Antibody Fv design against a Eubacteriales transcriptional regulator

The site on this putative transcriptional regulator from Eubacteriales is a largely polar surface of helices, strands and loops, with charges of both signs among small hydroxyl groups and scattered hydrophobic side chains. The chemical problem is to cover it closely while replacing the hydrogen bonds it would otherwise make with water.

Target sequence: MTKISKSEMELMQIIWEHAAPITSGEILERLPLGRDWKNTTVLTFLSRLAEKGMVQVEKQGKANVYKALVSEKSYRGKETVSFLEDVHGGSVKSFMASLVDSNELTQQEIDELKDWLSKR

Starting Fv: VH: QVQLQQSGPGLVKPSQTLSLTCGISGDSITKGNAFWNWLRQSPSRGLEWLGRTVLLEEWENDYAVSMKSRITINPDTSRNQFSLQLNSVTPEDTAVYYCARIFVGSGNYWVSYIDVWGRGTLVTVSS VL: QSVLTQPPSASGTPGQRVTISCSGSSSNIGVAQVNWYQQVPGKPPKLLIYYNDERASGVSDRFSGSKSGTSASLAISGLQSEDEADYYCEAPDASLGIYVFGGGTKLTVL

A model of the two together, with the target as the first chain:
């Protein structure tokens, strides 16, 4: 699985959320408020995603439409496993300890996770 | 009309660094509507894509997997140029080197093709 | 050895139709567009066909491209002496993360 950037992930999230193939103009309309990418910037990111096998480009009348080749579930699952292996040696405990030690988890979130795990 | 003008030495000794520069006229390296590429061509290996640079939110580089450990491509926005550095060359790196523009599409089609080529620079790697 | 496979040579007589094949895989032609370049000896390549079947500006309609499955084809109809050149196919390859080229086909006009 080829790794994609944060900006490329933003575009993929828009593509995954759209039920049908999407145009670059429709992607522009769905960018977060304050994101000021030009149309050419979006097209460049889409070309990189197509080169990475993440999207397919199709002609639809006078416009290109883009659709995902890799499902969101599949990508996120593989990316999670890859991150654990690359950064934490495959250790879920190391990952969780890093979050707790950095104070990224509230005590409520820790308690919720403990409860969820006890029911598994 | 966009033109690419290459410069750099044609002879490099083994283990040294190959260094080439590509000047751009008729376009700006900072527009963000194109990839700025280096390729090479030899009788034994044919055409090979080496890498590219592009300005998105910041300068981003992509390199061929086989070249990643040895290659650097640098933009120079003040001179409207980009360079190639290839470290630790061997005779297998002897080739005609091209700089090239890949245009990133307009309205109706996403396209990615080389639309402008430099004239080529023969670089020989020999003792 | 090139990632995309082309015949090393092709030939025809003036007026004939010739085709040049380009064979790839599911990691390149199977999921990505194919471009074709023409190279006259002593000059850099130039774009001929992009996005499988679209002609570059100024290219004669005698040139056409197609793609099916993991293969692509360049066809030249009404062959002329000035068509004598090397022809290369090119596609992105998702597994290698690079652009890959065919080994080139030398077209001879008899």
């Amino acid at each position: 699985m080829t790794k994609i950037s944060k900006s490329e992930m933003e575009l993929m999230q828009i593509i995954w959320e759209h039920a049908a193939p999407i145009t670059s103009g429709e992607i522009l309309e769905r960018l977060p408020l304050g994101r000021d990418w030009k149309n050419t910037t979006v097209l460049t990111f889409l070309s990189r995603l197509a080169e990475k096998g993440m999207v397919q480009v199709e002609k639809q009348g006078k416009a290109n439409v883009y659709k995902a080749l890799v499902s969101e579930k599949s990508y996120r699952g593989k990316e999670t496993v890859s991150f654990l292996e690359d950064v934490h040696g495959g250790s879920v405990k190391s990952f969780m300890a890093s979050l707790v030690d950095s104070n990224e988890l509230t005590q409520q979130e820790i308690d919720e996770l403990k409860d969820w795990l006890s029911k598994r | 009309q966009v033109q690419l003008q290459q410069s750099g030495p044609g002879l490099v000794k083994p283990s040294q660094t190959l260094s080439l520069t590509c000047g751009i006229s008729g376009d700006s390296i900072t527009k963000g509507n194109a990839f700025w590429n280096w390729l090479r061509q030899s009788p034994s290996r044919g055409l090979e894509w080496l890498g590219r640079t592009v300005l998105l939110e910041e300068w981003e580089n992509d390199y061929a997997v086989s070249m990643k450990s040895r290659i650097t491509i640098n933009p120079d926005t003040s001179r409207n140029q980009f360079s190639l550095q290839l470290n630790s060359v061997t005779p297998e790196d002897t080739a005609v080197y091209y700089c090239a523009r890949i245009f990133v599409g307009s309205g109706n089609y996403w396209v990615s093709y080389i639309d402008v080529w430099g004239r080529g620079t023969l670089v020989t790697v020999s003792s | 050895q090139s990632v995309l496979t082309q015949p090393p040579s092709a030939s025809g007589t003036p007026g004939q139709r010739v085709t040049i094949s380009c064979s790839g895989s599911s990691s390149n032609i199977g999921v990505a567009q194919v471009n074709w370049y023409q190279q006259v000896p002593g000059k850099p390549p130039k774009l001929l066909i992009y996005y499988n079947d679209e002609r570059a500006s100024g290219v004669s309609d005698r040139f056409s491209g197609s793609k099916s499955g993991t293969s692509a084809s360049l066809a030249i109809s009404g062959l002329q002496s000035e068509d004598e050149a090397d022809y290369y196919c090119e596609a992105p390859d998702a597994s290698l993360g690079i652009y890959v080229f065919g080994g080139g086909t030398k077209l001879t006009v008899l």

Nothing here is measured in a lab; every structure and outcome is a computed prediction. Residues are numbered sequentially along each chain, not by an antibody scheme. Binder residues are marked heavy or light, and all others belong to the target. The baseline is the best design so far, initially the starting Fv, which has no reliably modelled binding position.

Step 1. Bearing heavy p.Arg52Thr/p.Val104Ile, the binder is predicted to bind less strongly. The mutations remove a positive charge from CDR-H2 and add a methylene to CDR-H3. Neither design docks convincingly, so no contacts can explain the decline. The baseline stays.

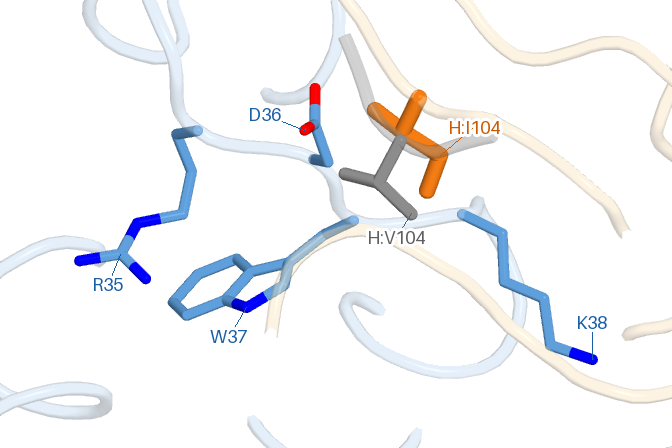
Heavy p.Val104Ile near target Arg35, Asp36, Trp37 and Lys38, with the old binder laid onto the new pose; close-ups show old side chains gray, new ones orange and target residues blue. The close-ups each come from a single predicted structure, whose polar contacts are dashed; the discussion ignores those that don't recur across predictions.

Step 2. With heavy p.Val104Ile/p.Ser106Asp, the binder appears in the model to bind more tightly. A defined pose emerges, with heavy Ile104 against the helical residues Leu43 and Thr44 and heavy Asp106 grazing Leu43. Isoleucine plausibly suits this small nonpolar patch, but it is also present in step 1, so it cannot take the credit alone. Both mutations enter the baseline.

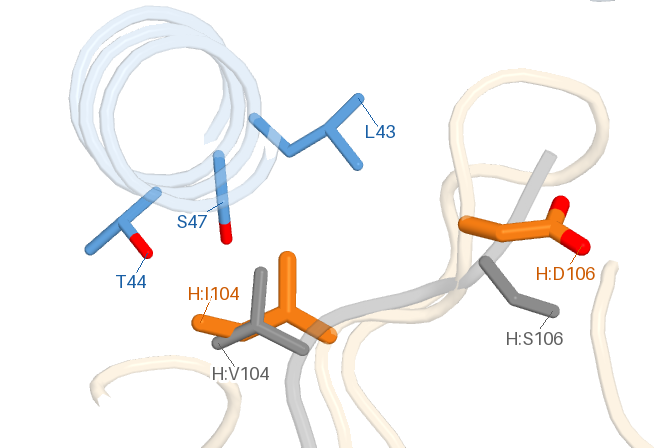
Heavy p.Val104Ile/p.Ser106Asp with target Leu43, Thr44 and Ser47.

Step 3. Grafting heavy p.Ile104Phe/p.Ser112Gly onto the baseline greatly loosens its predicted grip. In the baseline, heavy Ile104 meets Leu43 and Thr44 while heavy Ser112 hydrogen-bonds to Ser47; the variant has no dependable pose. The ring may be too bulky, or glycine may leave CDR-H3 too flexible. Neither is kept.

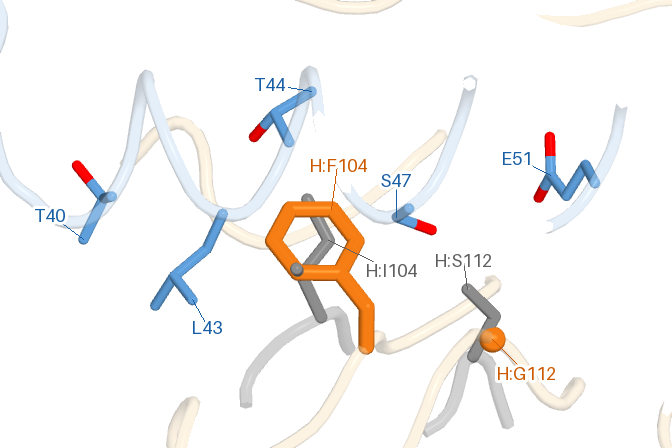
Heavy p.Ile104Phe/p.Ser112Gly with target Thr40, Leu43, Thr44, Ser47 and Glu51.

Step 4. The binder bearing heavy p.Asn108Asp/p.Trp110Leu and light p.Gln33Ile outperforms the baseline in prediction. Heavy Asp108 keeps the asparagine's backbone pairing with Asn64 and trades contact with Ala63 for hydrogen bonds to Ser24 and the Gly25 backbone, a natural role for a carboxylate. Heavy Trp110 lies against Ser47, Ala50 and Val57, hydrogen-bonding to Ser47; the smaller leucine instead nestles among Leu43, Leu46, Ser47 and Tyr66, with a backbone bond to Asn64. In CDR-L1, light Ile33 brushes Val57, where glutamine makes no lasting contact. All three carry forward, their shares unresolved.

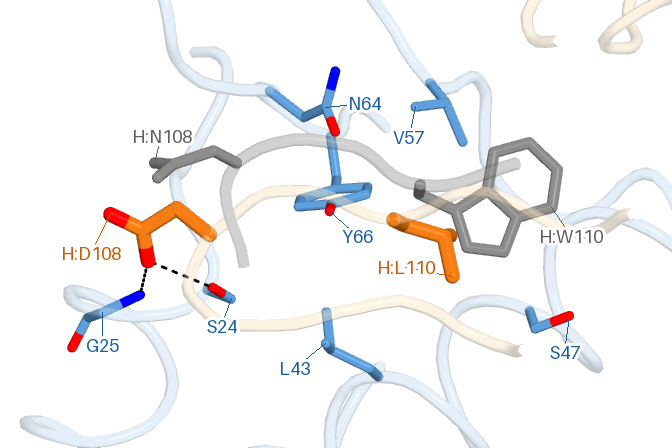
Heavy p.Asn108Asp/p.Trp110Leu with target Ser24, Gly25, Leu43, Ser47, Val57, Asn64 and Tyr66.

Step 5. The way I see it, heavy p.Leu56Trp/p.Gly107Trp/p.Asp108Trp is a large loss for predicted binding. Indole rings replace heavy Leu56 against Thr44, Phe45 and Arg48, heavy Gly107 with its backbone bond to Asn39, and the hydrogen-bonding heavy Asp108. The model can no longer place the binder, perhaps because so much bulk crowds the interface. The baseline stands.

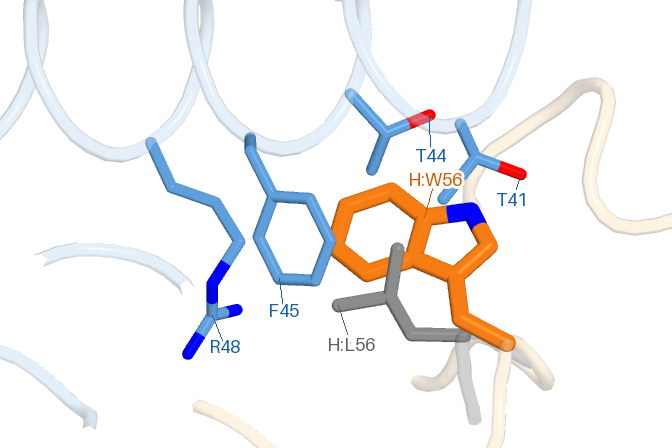
Heavy p.Leu56Trp, laid onto the earlier pose, with target Thr41, Thr44, Phe45 and Arg48.

Step 6. Here's my read on heavy p.Ser112Tyr and light p.Ala94Leu: probably a steep loss in predicted affinity. Heavy Ser112 skims Ser47 and Glu51, and light Ala94, in CDR-L3, rests on Lys52. Enlarging both leaves the pose uncertain, suggesting that at least one has little spare room. Both are dropped.

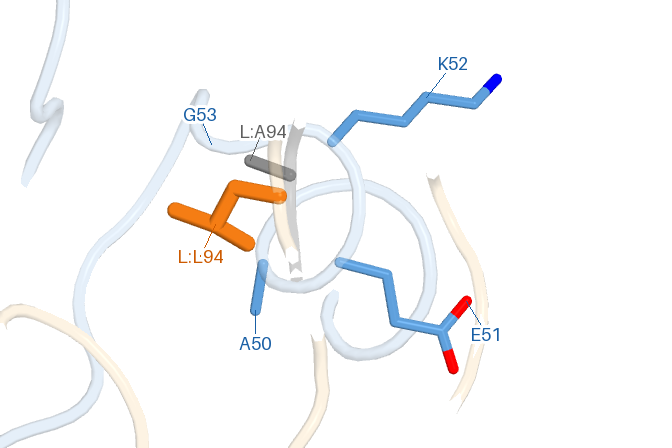
Light p.Ala94Leu with target Ala50, Glu51, Lys52 and Gly53.

Step 7. Bearing heavy p.Gly32Leu/p.Leu56Ala, the binder is expected to bind less strongly. In CDR-H1, heavy Leu32 makes a backbone bond to Thr44, where glycine only grazes Thr40 and Thr44. Heavy Ala56 still reaches Phe45 but gives up the leucine's packing on Thr44 and Arg48, and heavy Leu110 leaves Leu43. Reduced nonpolar coverage is a plausible cause, though neither mutation is isolated. The baseline stays.

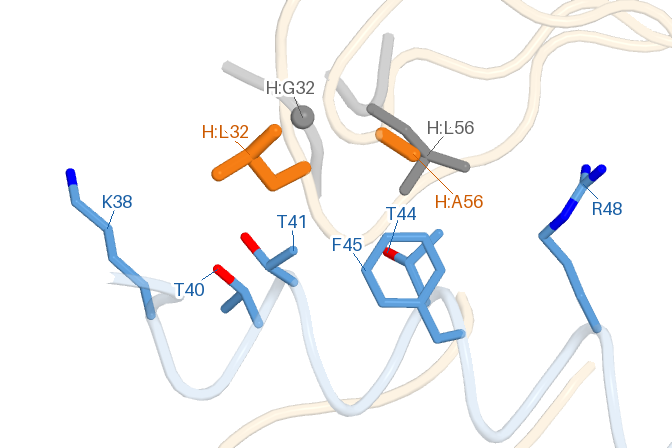
Heavy p.Gly32Leu/p.Leu56Ala with target Lys38, Thr40, Thr41, Thr44, Phe45 and Arg48.

Step 8. With heavy p.Arg52Asn/p.Gly105Ile, the modelled binder appears to bind far less tightly. Heavy Arg52 forms a salt bridge with Glu51 despite the like charge of nearby Arg48, and heavy Gly105 just reaches Leu43. The variant has no trustworthy pose. Losing the ion pair or forcing a branched side chain into CDR-H3 could each be responsible, and neither mutation is retained.

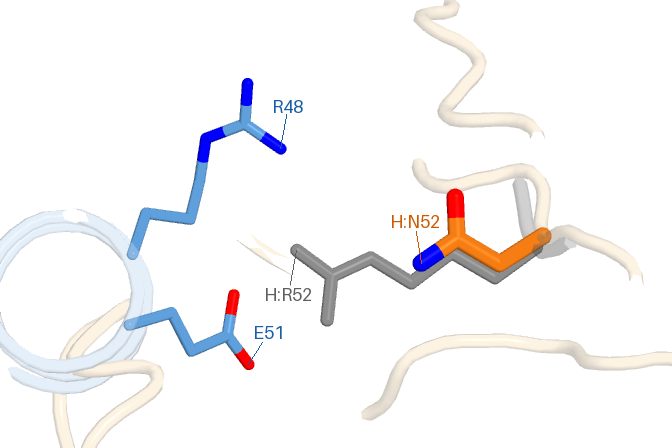
Heavy p.Arg52Asn, laid onto the earlier pose, with target Arg48 and Glu51.

Step 9. Grafting heavy p.Gly107Pro onto the baseline loosens its computed grip. Proline packs against Leu43, but the glycine's backbone bond to Asn39 disappears, as do the bonds from heavy Asp108 to Ser24 and Gly25. Proline has no amide hydrogen and restricts backbone angles, so it may distort the loop tip. Glycine stays.

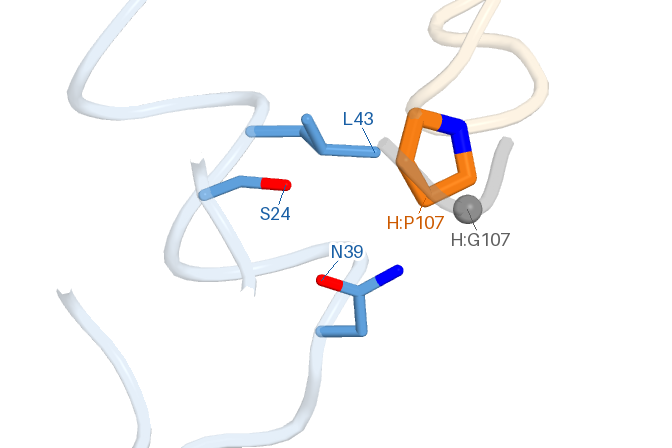
Heavy p.Gly107Pro with target Ser24, Asn39 and Leu43.

Step 10. The binder bearing heavy p.Gly107Met and light p.Val31Phe is predicted to perform much like the baseline. Heavy Met107 replaces the Asn39 bond with glancing contacts to Asn39 and Leu43, while heavy Asp108 loses Gly25 and heavy Leu110 loses Leu43. Light Phe31 keeps the valine's contact with Leu69 and adds Gly53. Gains and losses may cancel, or the Asn39 bond may matter less than loop shape. Neither mutation is adopted.

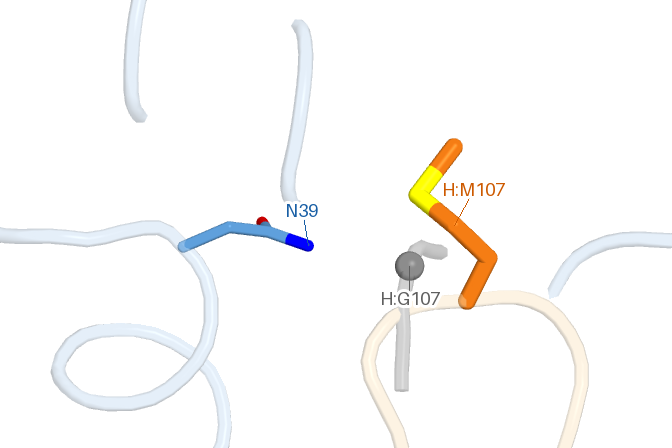
Heavy p.Gly107Met with target Asn39.

Step 11. The way I see it, light p.Ala32Met is a gain for predicted binding. Alanine makes no persistent contact, whereas methionine reaches from CDR-L1 to Ala50 and Glu51 near the end of their helix. Its long, flexible side chain probably covers exposed carbon surface there, outweighing the lost contact between heavy Leu110 and Leu43. It joins the baseline.

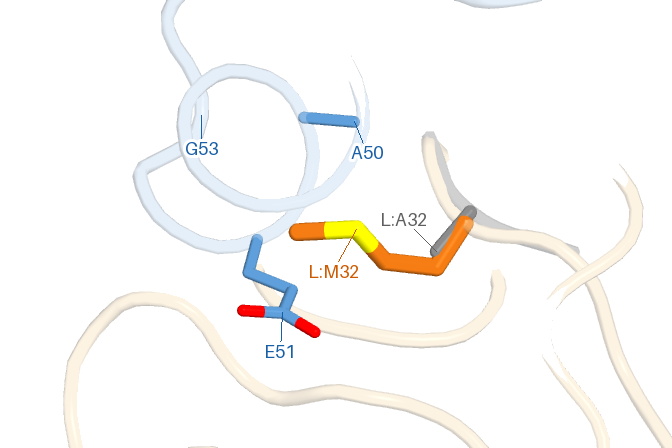
Light p.Ala32Met with target Ala50, Glu51 and Gly53.

Step 12. Here's my read on light p.Ile98Lys: probably a loss in modelled affinity. Neither side chain at this CDR-L3 position touches the target consistently, though heavy Asn33 loses its packing on Thr40. The contacts offer no direct explanation. Isoleucine stays.

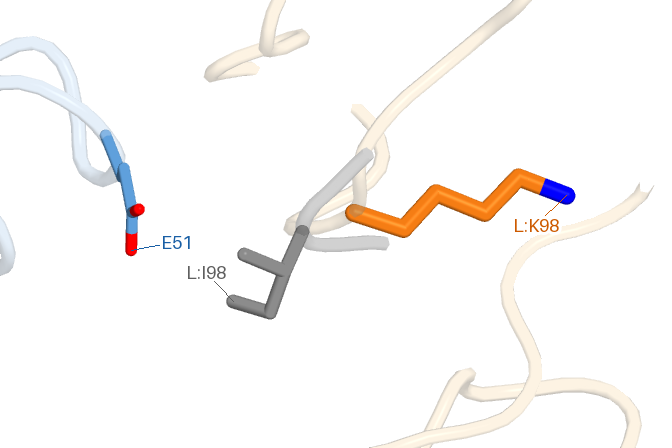
Light p.Ile98Lys with target Glu51.

Step 13. Bearing light p.Ile33Leu/p.Ala94Pro, the binder is predicted to bind much less strongly. Light Leu33 packs on Val57, which isoleucine does not steadily reach in this baseline, and light Pro94 presses on Glu51 and Lys52, which alanine only skims. However, heavy Leu110 loses Leu46 and its backbone bond to Asn64, and heavy Asn33 loses Thr40. The local gains may come at the cost of shifting the heavy chain. The baseline is unchanged.

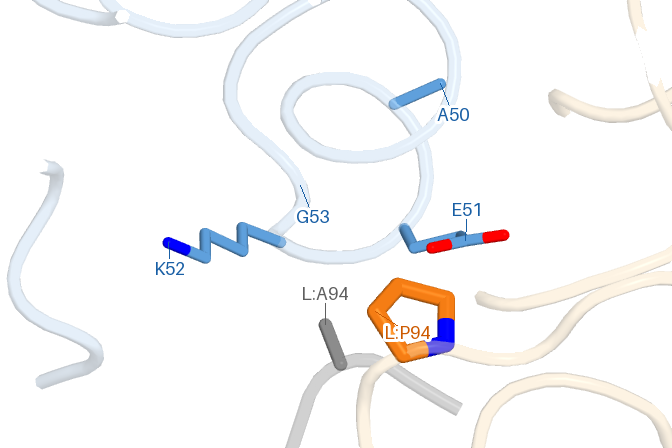
Light p.Ala94Pro with target Ala50, Glu51, Lys52 and Gly53.

Step 14. With heavy p.Gly32Ser and light p.Ala94Pro, the binder appears in the model to bind more tightly. Heavy Ser32 keeps the backbone bond that glycine now makes to Thr44 and adds a hydrogen bond to Thr40, a good match for a small hydroxyl. Light Pro94 settles on Lys52; elsewhere, heavy Asp108 gains Ala63 and heavy Phe35 loses Ser47. Proline is thus tolerated here, which casts suspicion on light Leu33 in step 13, unless the serine is compensating. Both mutations carry forward.

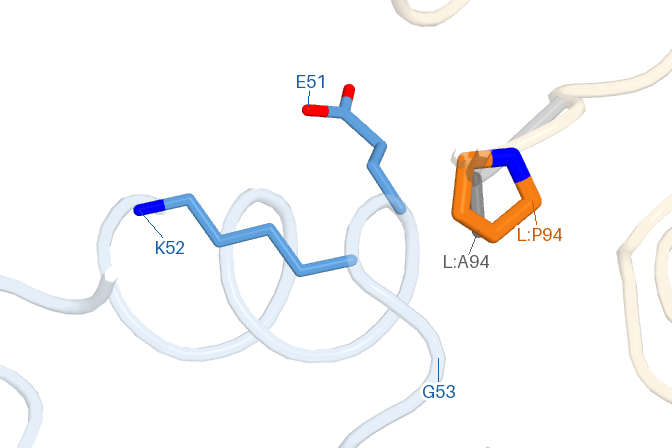
Light p.Ala94Pro with target Glu51, Lys52 and Gly53.

Step 15. Grafting heavy p.Tyr113Ala and light p.Val31Ile onto the baseline improves its predicted grip. Heavy position 113 makes no steady target contact either way, and light Ile31 meets Leu69 just as valine does. Around Asn64, heavy Leu110 and light Tyr51 take over packing from heavy Tyr109, while heavy Asp108 rearranges its backbone bonding and releases Ser24. The benefit may be an indirect resettling of the loops, but the contacts leave this open. Both are kept.

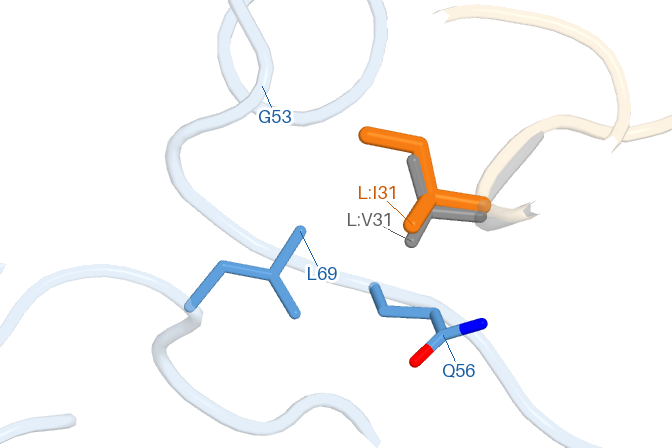
Light p.Val31Ile with target Gly53, Gln56 and Leu69.

Step 16. The binder bearing heavy p.Ser32Asn and light p.Glu54Leu falls far below the baseline in prediction. Heavy Asn32 retains the serine's bonds to Thr40 and Thr44 and also engages Thr41. In CDR-L2, light Leu54 merely brushes Lys59, where glutamate forms a salt bridge. Heavy Leu110 loses Asn64 and light Ile33 loses Val57, although heavy Glu60 gains a salt bridge to Arg48. The missing Lys59 ion pair is a likely but unisolated cause. Neither is kept.

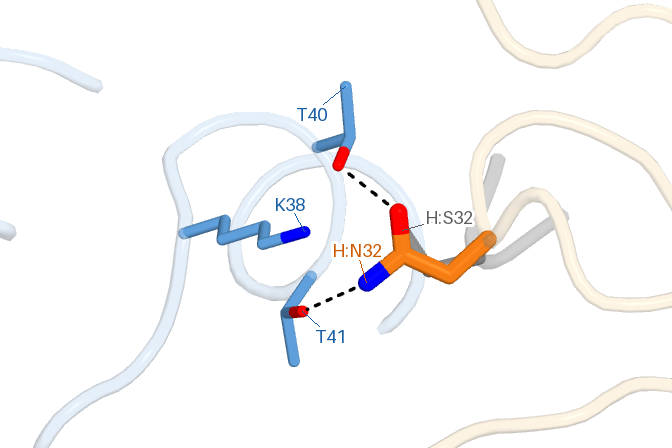
Heavy p.Ser32Asn with target Lys38, Thr40 and Thr41.

The best design is that of step 15, with a confidently modelled interface and far better predicted binding than the start. It carries heavy p.Gly32Ser/p.Val104Ile/p.Ser106Asp/p.Asn108Asp/p.Trp110Leu/p.Tyr113Ala and light p.Val31Ile/p.Ala32Met/p.Gln33Ile/p.Ala94Pro.

Final Fv: VH: QVQLQQSGPGLVKPSQTLSLTCGISGDSITKSNAFWNWLRQSPSRGLEWLGRTVLLEEWENDYAVSMKSRITINPDTSRNQFSLQLNSVTPEDTAVYYCARIFIGDGDYLVSAIDVWGRGTLVTVSS VL: QSVLTQPPSASGTPGQRVTISCSGSSSNIGIMIVNWYQQVPGKPPKLLIYYNDERASGVSDRFSGSKSGTSASLAISGLQSEDEADYYCEAPDPSLGIYVFGGGTKLTVL

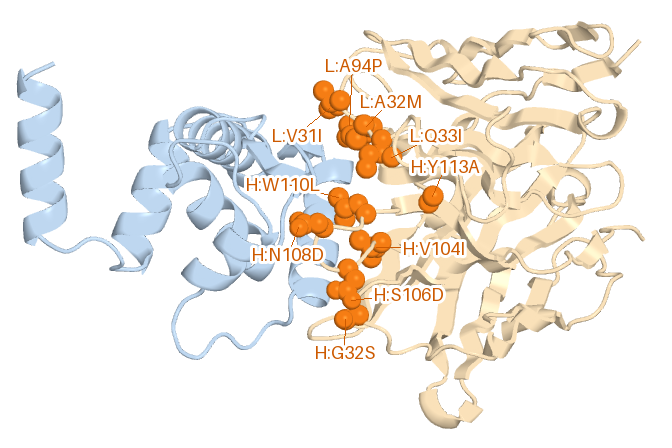
The final complex, with the target pale blue, the binder pale orange and side chains that differ from the start as orange spheres.

For this target, the predictions favor medium aliphatic side chains along the central helix: heavy Ile104, Leu110 and Leu56 over Leu43, Thr44 and Phase45's ring, and light Met32 over Ala50 and Glu51. Light Ile31, Ile33 and Pro94 extend the cover to Leu69, Val57 and Lys52. Small or polar residues suit the edges, with heavy Ser32 and Asp106 at Thr40, heavy Gly107 at Asn39 and heavy Asp108 at Asn64. The favored design also pairs the target's charges: heavy Arg52 with Glu51, heavy Glu57 with Arg35, heavy Asp62 with Arg48, and light Asp53 and Glu54 with Lys59.

The predictions disfavor proline at heavy 107 and lysine at light 98. Less certainly, since these mutations come in groups, they argue against new aromatic bulk in CDR-H3, trimming heavy Leu56, leucine at light 33, and removing the charge of heavy Arg52 or light Glu54.